Engineer: The target is a bacterial methyltransferase: MKQIMKDTNVKLILADSFEFLEKLPEKSIDTIIADPPYFLINGGFSNSGGKQVSVNKDDWDKKSSEDAEIFYKNFIHLSKRCLKDNGTIWIFGTMHNIYTIGYLLKKDFKILNNITWQKSNPAPNLSKRMFTHSTETIIWAKKKVGHQLYNYQFMKHLNNDKQMKDVWTTPTIGSYEKAFGRHPTQKPLSVITRIIQASTDESSLILDPFVGSGTTAVAGKILNRKVIGIDNSREYLNITKTRIINIKKSKFGTIK

The starting minibinder is: MARFPDNPDFLPEDIQEAMAEEYRENADRFTQEDHDQLYAGALLAARKGVSGSRFLEEFRESR

A model of the two together, with the target as the first chain:
């Protein structure tokens, strides 16, 4: 394991995510935010990390599906170990993996929300044989003991004094961010900051075990939260580091 | 629920408009770091009750 960066609140570590999670003390993390790799049957690809993975058809399709299930099961098990009793996990997915993740997650966690993230400008369905794919899923879950932190009054205040609901739409600002992003699978700051504002405070320790190009770390820096970002790619961690060091203090102070 | 509550940015409308203006004026020159900084400023301006025009002025001065 190698520390690539240490800022006031942000640590970036070059490591295998499971090796790092195995070495973490039990019940040490307040919030996990994870965009794990996707494993598709029939020439699937990983959306996490931005690389497409293709496999041959024979027995590889079945083996790839079984490897994906083992991956998610192990990740969920290690996440449960590392989370405090009142800790929570946020897991991103698509139709390709979220049902497997949700099935496995329910064994050891209580699902709080199935967030439908509606994209404002989805690609058209060129096959003309199904509906346009315009959503992704974010599962928010807690351990079966304890009570999660949810900043109810703050989130209600941000939502014009009304309770916030579980369908999230990416607006025009999110579309601009996508155009400037260094990686097509990068999650928007708007989504990650909402997650952090809803489920953490300034004493919280956030872990992103698949930090990629670093949106969780950037959001944590902006919101003055402690974040550990893990990736096995030095290239991605260097991109993340550059993003963090370029955030300048504004005249209006820091955000809490 | 209504569109604004589903807006993941949670930003006042005048701040959102200021951000959109900045994106439109700089679309070809804007970097990831510029967006990170603009978004950080927008969140702080919203928290402090700063107008969209003051937010945008501060952002441009900081560049």
């Amino acid at each position: 394991m190698k520390q690539i960066m240490k800022d006031t609140n942000v640590k970036l570590i070059l490591a295998d995510s499971f090796e790092f999670l195995e070495k973490l003390p039990e019940k040490s993390i307040d919030t996990i935010i994870a965009d794990p790799p996707y494993f598709l049957i029939n020439g699937g690809f990983s959306n996490s990390g931005g690389k497409q993975v293709s496999v041959n058809k024979d027995d590889w399709d079945k083996k790839s599906s079984e490897d994906a299930e083992i991956f998610y099961k192990n990740f969920i098990h290690l996440s449960k170990r590392c989370l405090k009793d009142n800790g929570t996990i946020w897991i991103f997915g698509t139709m390709h993996n979220i049902y497997t993740i949700g099935y496995l997650l329910k064994k050891d966690f209580k699902i709080l929300n199935n967030i439908t993230w509606q994209k404002s400008n989805p690609a058209p369905n060129l096959s003309k044989r199904m509906f346009t794919h315009s959503t992704e899923t974010i599962i928010w879950a807690k351990k079966k003991v304890g009570h999660q932190l949810y900043n109810y009054q703050f989130m209600k205040h941000l939502n014009n004094d009304k309770q916030m609901k579980d369908v999230w739409t990416t607006p025009t600002i999110g579309s601009y961010e996508k155009a400037f992003g260094r990686h097509p699978t990068q999650k928007p700051l708007s989504v990650i900051t909402r997650i952090i504002q809803a489920s953490t405070d300034e004493s919280s320790l956030i872990l992103d075990p698949f930090v990629g190009s670093g949106t969780t770390a950037v959001a944590g820096k902006i919101l003055n939260r402690k974040v550990i970002g893990i990736d096995n790619s030095r290239e991605y961690l260097n991109i993340t580091k550059t993003r963090i060091i370029n955030i300048k203090k504004s005249k209006f102070g820091t955000i809490k | 629920m209504a569109r604004f509550p589903d807006n993941p940015d949670f930003l006042p409308e005048d701040i959102q408009e200021a951000m959109a203006e900045e994106y439109r004026e700089n679309a070809d020159r804007f970097t990831q770091e510029d967006h990170d900084q603009l978004y950080a400023g927008a969140l702080l301006a919203a928290r402090k009750g700063v107008s969209g025009s003051r937010f945008l002025e501060e952002f441009r001065e900081s560049r």

Analyst: Every structure and effect on binding described here comes from computation rather than experiment.

Engineer: What happens on mutating the binder's asparagine 7 to aspartate?

Analyst: That is a predicted loss, so the starting design remains the template. Asn7 sits in a loop with no steady target contact, and the Asp7 candidate cannot be placed confidently. The added negative charge may be unfavorable, but the contacts offer no explanation.

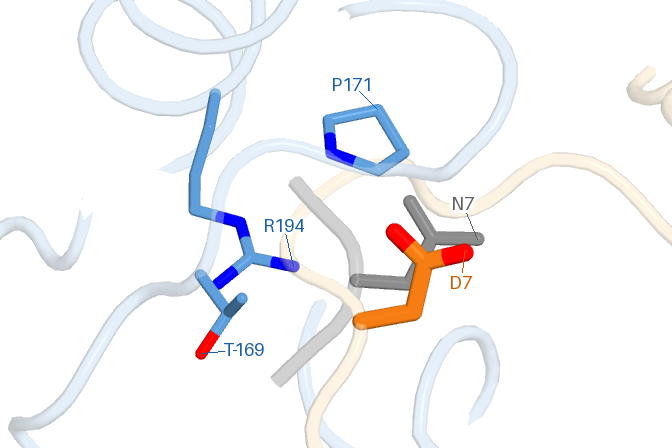
Asparagine 7 to aspartate, with the old side chain gray, the new one orange, and target Thr169, Pro171 and Arg194 blue. Only one of the repeated predictions is pictured each time, with dashes for its possible hydrogen bonds; some don't hold up in repeat predictions, and the text doesn't count them.

Engineer: And aspartate 36 to tryptophan, in helix 3?

Analyst: It is expected to hurt badly. Asp36 lies against target Val218 and forms a salt bridge with target Arg243, whereas Trp36 leaves the binding arrangement uncertain. A bulky neutral ring cannot supply that charge pairing and may crowd the site.

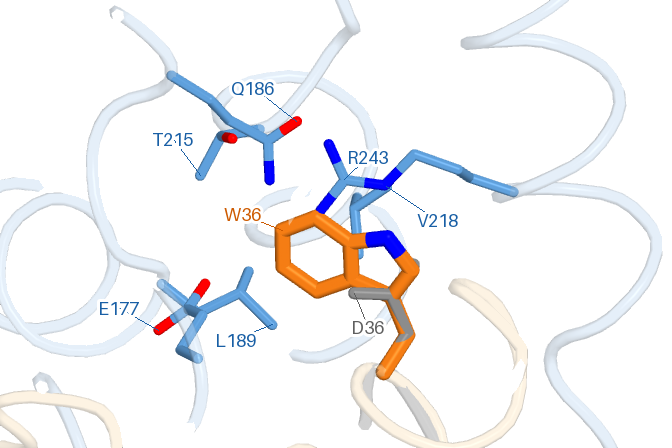
Aspartate 36 to tryptophan, overlaid on the template's pose, with target Val218 and Arg243.

Engineer: What about proline 5 to valine, in helix 1?

Analyst: A large predicted gain makes this the new template. Neither residue touches the target steadily, so the effect seems indirect, perhaps through releasing proline's backbone constraint. Binder Asp9 now meets target Ser190, binder Arg47 hydrogen-bonds to target Gln197, and binder His35 trades target Glu177 for Phe180. Binder Glu61 loses its salt bridge to target Lys251.

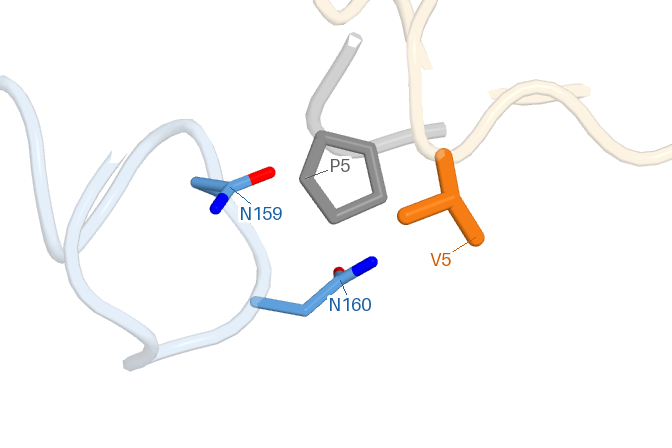
Proline 5 to valine, with target Asn159 and Asn160.

Engineer: With Val5 in place, how does aspartate 36 to leucine fare?

Analyst: It is predicted to be very damaging, and no reliable pose emerges. Leucine might suit the nonpolar target Val218, but it offers no negative charge to target Arg243, which probably matters more.

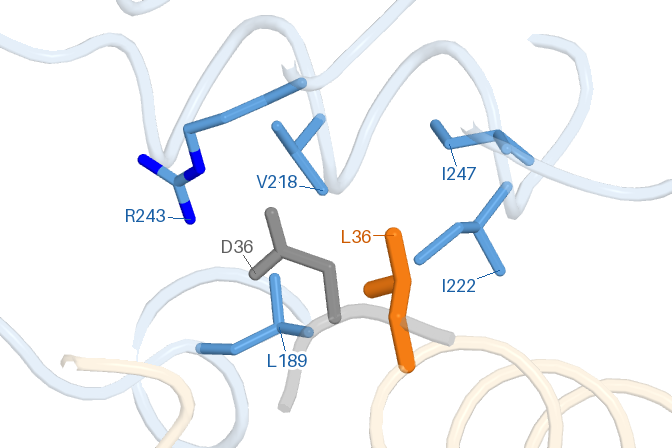
Aspartate 36 to leucine, with target Val218, Ile222 and Arg243.

Engineer: And aspartate 36 to arginine?

Analyst: Another large predicted loss, again without a trustworthy placement. Where aspartate pairs with target Arg243, arginine would bring a longer side chain and a like charge, plausibly turning attraction into repulsion.

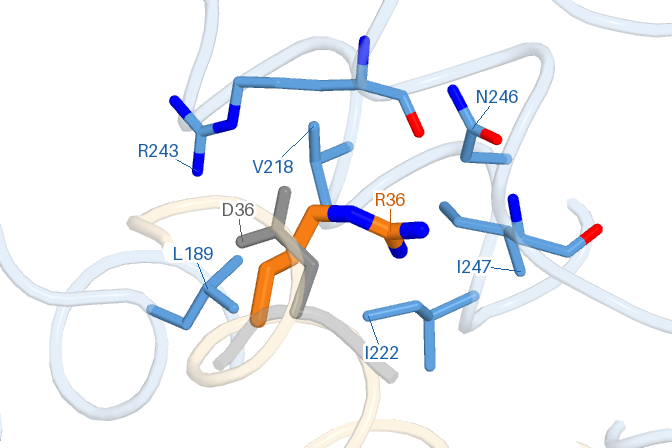
Aspartate 36 to arginine, overlaid on the template's pose, with target Val218, Arg243 and Asn246.

Engineer: In helix 2, what does tyrosine 23 to histidine do?

Analyst: It is expected to hurt considerably. Tyr23 rests against target Tyr176 and Phe180, while His23 only grazes target Pro171 and Thr172, with the binder in a different pose. The smaller, more polar ring seems a poor partner for that aromatic patch.

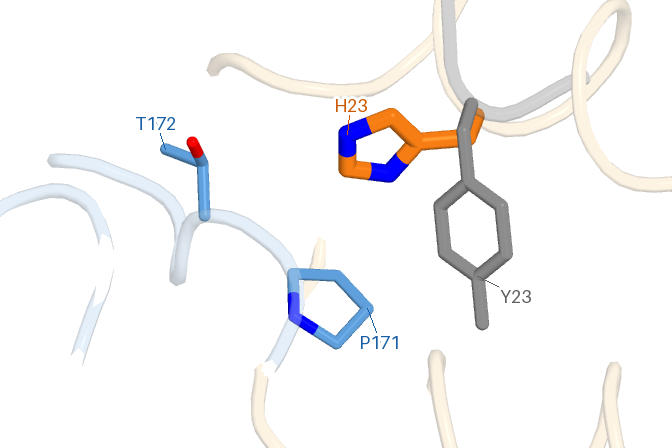
Tyrosine 23 to histidine, with the template overlaid on the new pose beside target Pro171 and Thr172.

Engineer: Back in helix 1, what about valine 5 to histidine?

Analyst: The predicted loss is large, so Val5 stays. Histidine makes no steady target contact either, but three contacts disappear elsewhere: binder Asp9, Tyr23 and Leu43 lose target Ser190, Phe180 and Ile255, respectively. This position appears to influence how the binder settles, though the contacts do not reveal why valine is preferred.

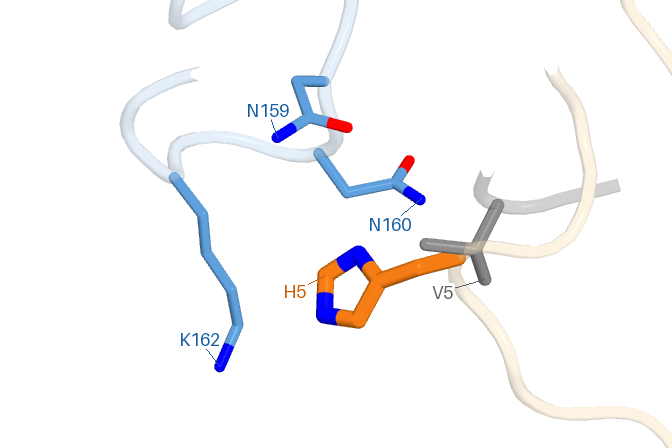
Valine 5 to histidine, with target Asn159, Asn160 and Lys162.

Engineer: How about tyrosine 23 to phenylalanine?

Analyst: It is predicted to be damaging, though less so than histidine. Phe23 keeps target Phe180 but exchanges Tyr176 for Ala179, while binder Glu61 regains its salt bridge to target Lys251. Together, the two substitutions suggest that both tyrosine's six-membered ring and its hydroxyl contribute to the fit.

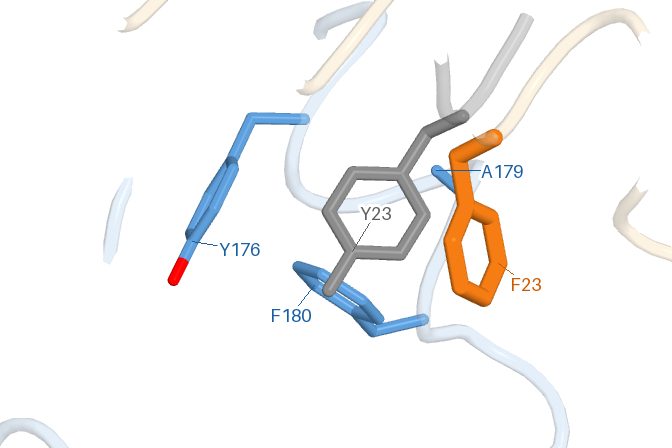
Tyrosine 23 to phenylalanine, with target Tyr176, Ala179 and Phe180.

Engineer: What follows from proline 8 to isoleucine, in the loop after helix 1?

Analyst: A large predicted loss. Pro8 nestles against target Thr169, Thr170, Pro171 and Ser190, but Ile8 has no lasting contact. Binder Asp6 gains backbone hydrogen-bond partners in target Leu189 and Ser190, yet binder Asp9 loses target Ser190, and binder Phe10 loses target Asn159 and Met164. Proline's rigidity may hold this loop in shape.

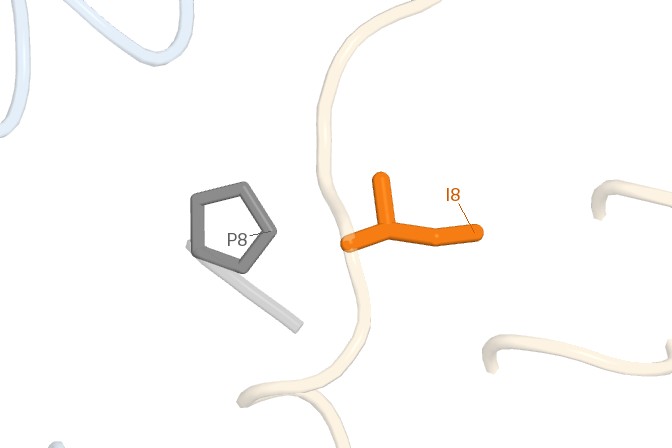
Proline 8 to isoleucine, with the template overlaid on the new pose and no target residue close enough to draw.

Engineer: And glutamine 32 to aspartate, in helix 3?

Analyst: That is expected to hurt greatly. Gln32 hydrogen-bonds to target Gln186 and leans on target Arg243; with Asp32, the pose is unresolved. Aspartate is shorter and lacks the amide donor, so it may fail to preserve that bond, despite a charge that could suit the arginine.

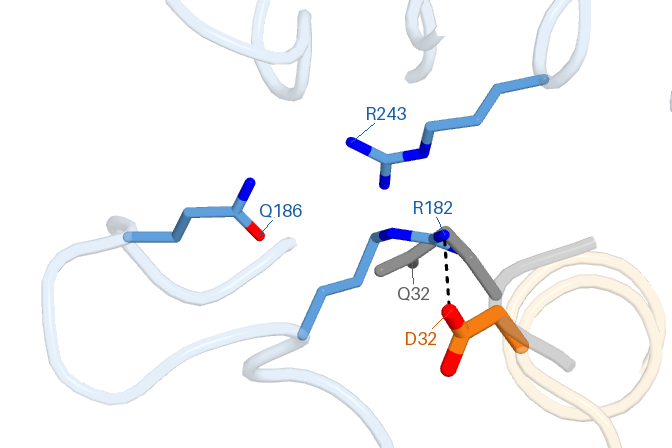
Glutamine 32 to aspartate, with target Arg182, Gln186 and Arg243.

Engineer: What about the loop mutation phenylalanine 10 to leucine?

Analyst: It is predicted to be highly damaging. Leu10 retains target Leu158, Met164 and Arg194 but loses Asn159, while binder Asp9 picks up target Pro171. So modest a change hardly explains the outcome, although a broad aromatic face may cover this patch better and interact favorably with the arginine.

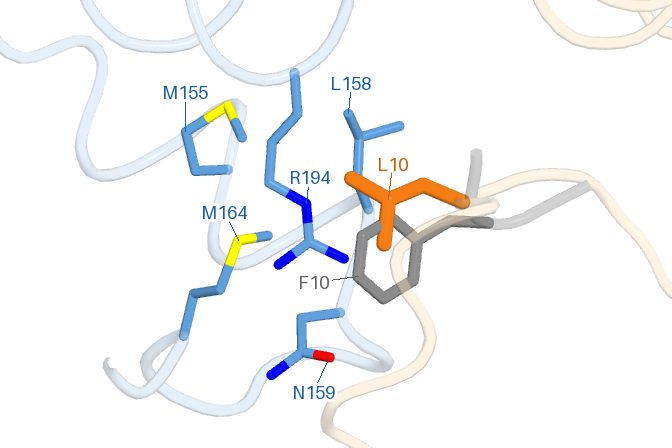
Phenylalanine 10 to leucine, with target Leu158, Asn159, Met164 and Arg194.

Engineer: How does aspartate 36 to methionine compare with the template?

Analyst: It brings a large predicted loss and no dependable pose. Even a flexible nonpolar chain does not replace aspartate beside target Val218 and Arg243. Tryptophan, leucine, arginine and methionine all remove the negative charge and add bulk, suggesting that this site needs a compact acid.

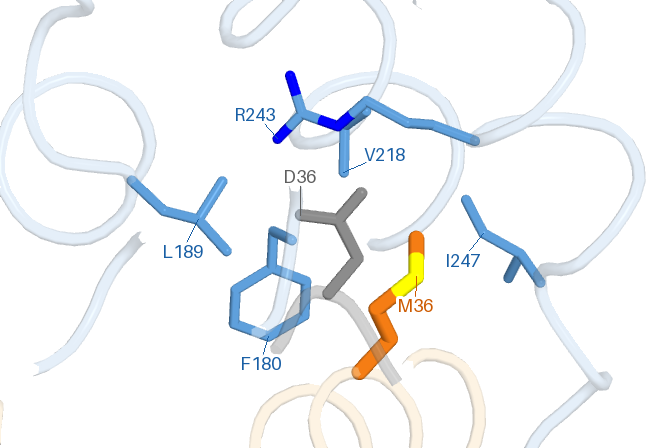
Aspartate 36 to methionine, with target Leu189, Val218 and Arg243.

Engineer: And its neighbor, histidine 35 to alanine?

Analyst: This candidate is expected to hurt binding substantially. His35 contacts target Phe180 in the template, while the Ala35 binder has no convincing placement. A methyl group probably cannot replace the ring's contact surface.

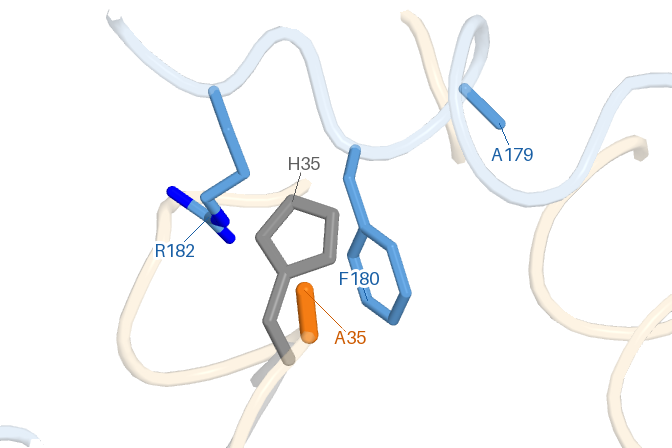
Histidine 35 to alanine, overlaid on the template's pose, with target Ala179, Phe180 and Arg182.

Engineer: Farther along helix 3, what does arginine 47 to lysine do?

Analyst: The result is a large predicted loss. Arg47 lies against target Phe154 and Ile255 and hydrogen-bonds to target Gln197; Lys47 merely brushes target Ile255 and Lys256. The pose shifts, restoring binder Glu61's salt bridge but costing contacts at binder Asp9, Tyr23 and Lys48. Positive charge alone seems insufficient without arginine's reach and flat, hydrogen-bonding tip.

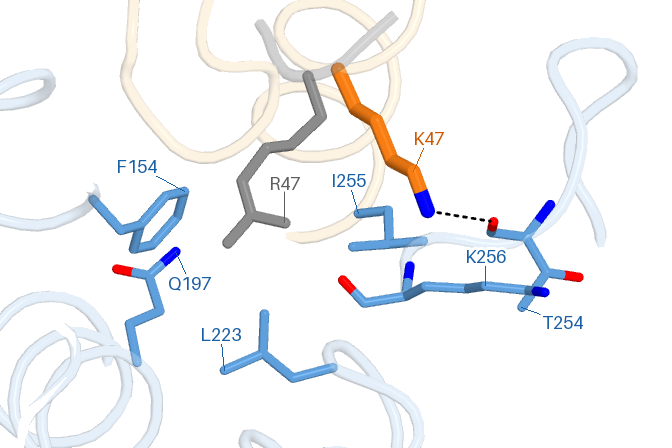
Arginine 47 to lysine, with target Phe154, Gln197, Ile255 and Lys256.

Engineer: What about leucine 44 to tyrosine, in the same helix?

Analyst: It is predicted to be severely damaging. Leu44 fits along the target loop from Phe252 to Ile255. In a shifted pose, Tyr44 keeps only Phe252 of that stretch and adds target Ile222 and Ser250. Binder Asp6 gains contacts, but binder Asp9, Phe10 and Arg47 lose some, suggesting that the larger ring unsettles the wider interface.

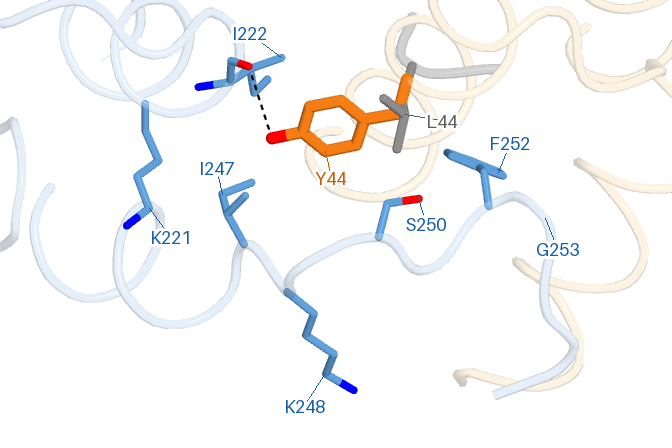
Leucine 44 to tyrosine, with target Ile222, Ser250, Phe252 and Gly253.

Engineer: And serine 62 to glutamine, in helix 4?

Analyst: That is expected to help, and it joins the template. Ser62 hydrogen-bonds through its backbone to target Lys248. Gln62 instead lies against that lysine and hydrogen-bonds to the backbone of target Lys249. The longer side chain probably brings its amide within reach of this loop.

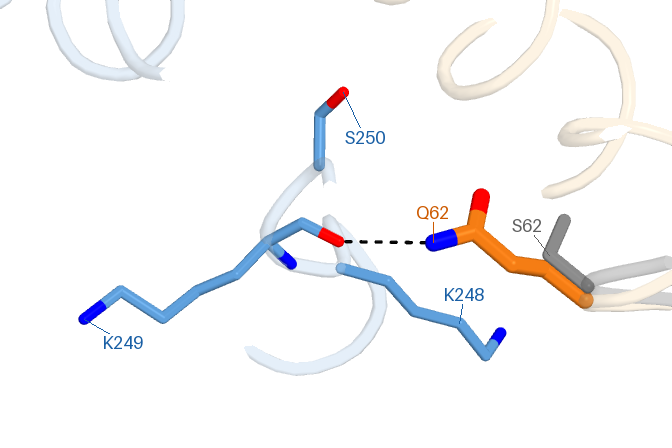
Serine 62 to glutamine, with target Lys248, Lys249 and Ser250.

Engineer: Which candidate ranks best overall?

Analyst: The one combining proline 5 to valine with serine 62 to glutamine, a large predicted gain over the start with a confidently modelled interface: MARFVDNPDFLPEDIQEAMAEEYRENADRFTQEDHDQLYAGALLAARKGVSGSRFLEEFREQR

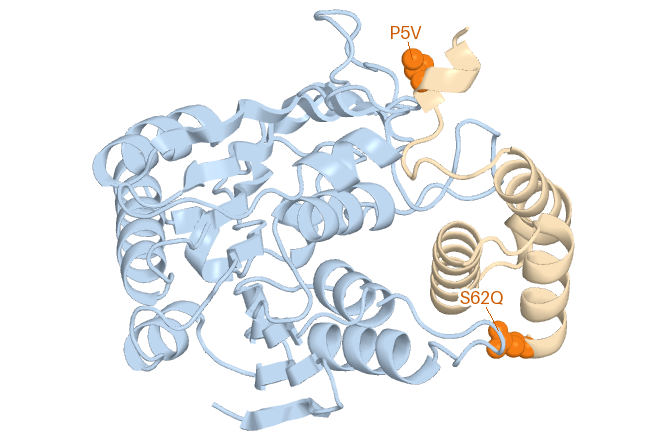
The final complex, with the target pale blue, the binder pale orange, and the binder's Val5 and Gln62 side chains as orange spheres.

Engineer: What does this target want from a binder?

Analyst: The predictions favor an interface centered on binder helix 3: a compact acid at 36 for target Arg243, glutamine at 32 for target Gln186, histidine at 35, leucine at 44 for the target's Phe252 loop, and arginine at 47 for target Phe154 and Gln197. Binder Tyr39 also meets target Leu189 and Thr193, though no candidate tests it.

Around that helix, they favor proline at 8, phenylalanine at 10 for target Leu158 and Met164, tyrosine at 23 for target Phe180, and glutamine at 62 for the target backbone, with valine at 5 apparently helping indirectly. They disfavor removing the charge at 36, adding one at 7, enlarging 44 to tyrosine, or shrinking the side chains at 10, 23, 32, 35 and 47, even through seemingly conservative mutations.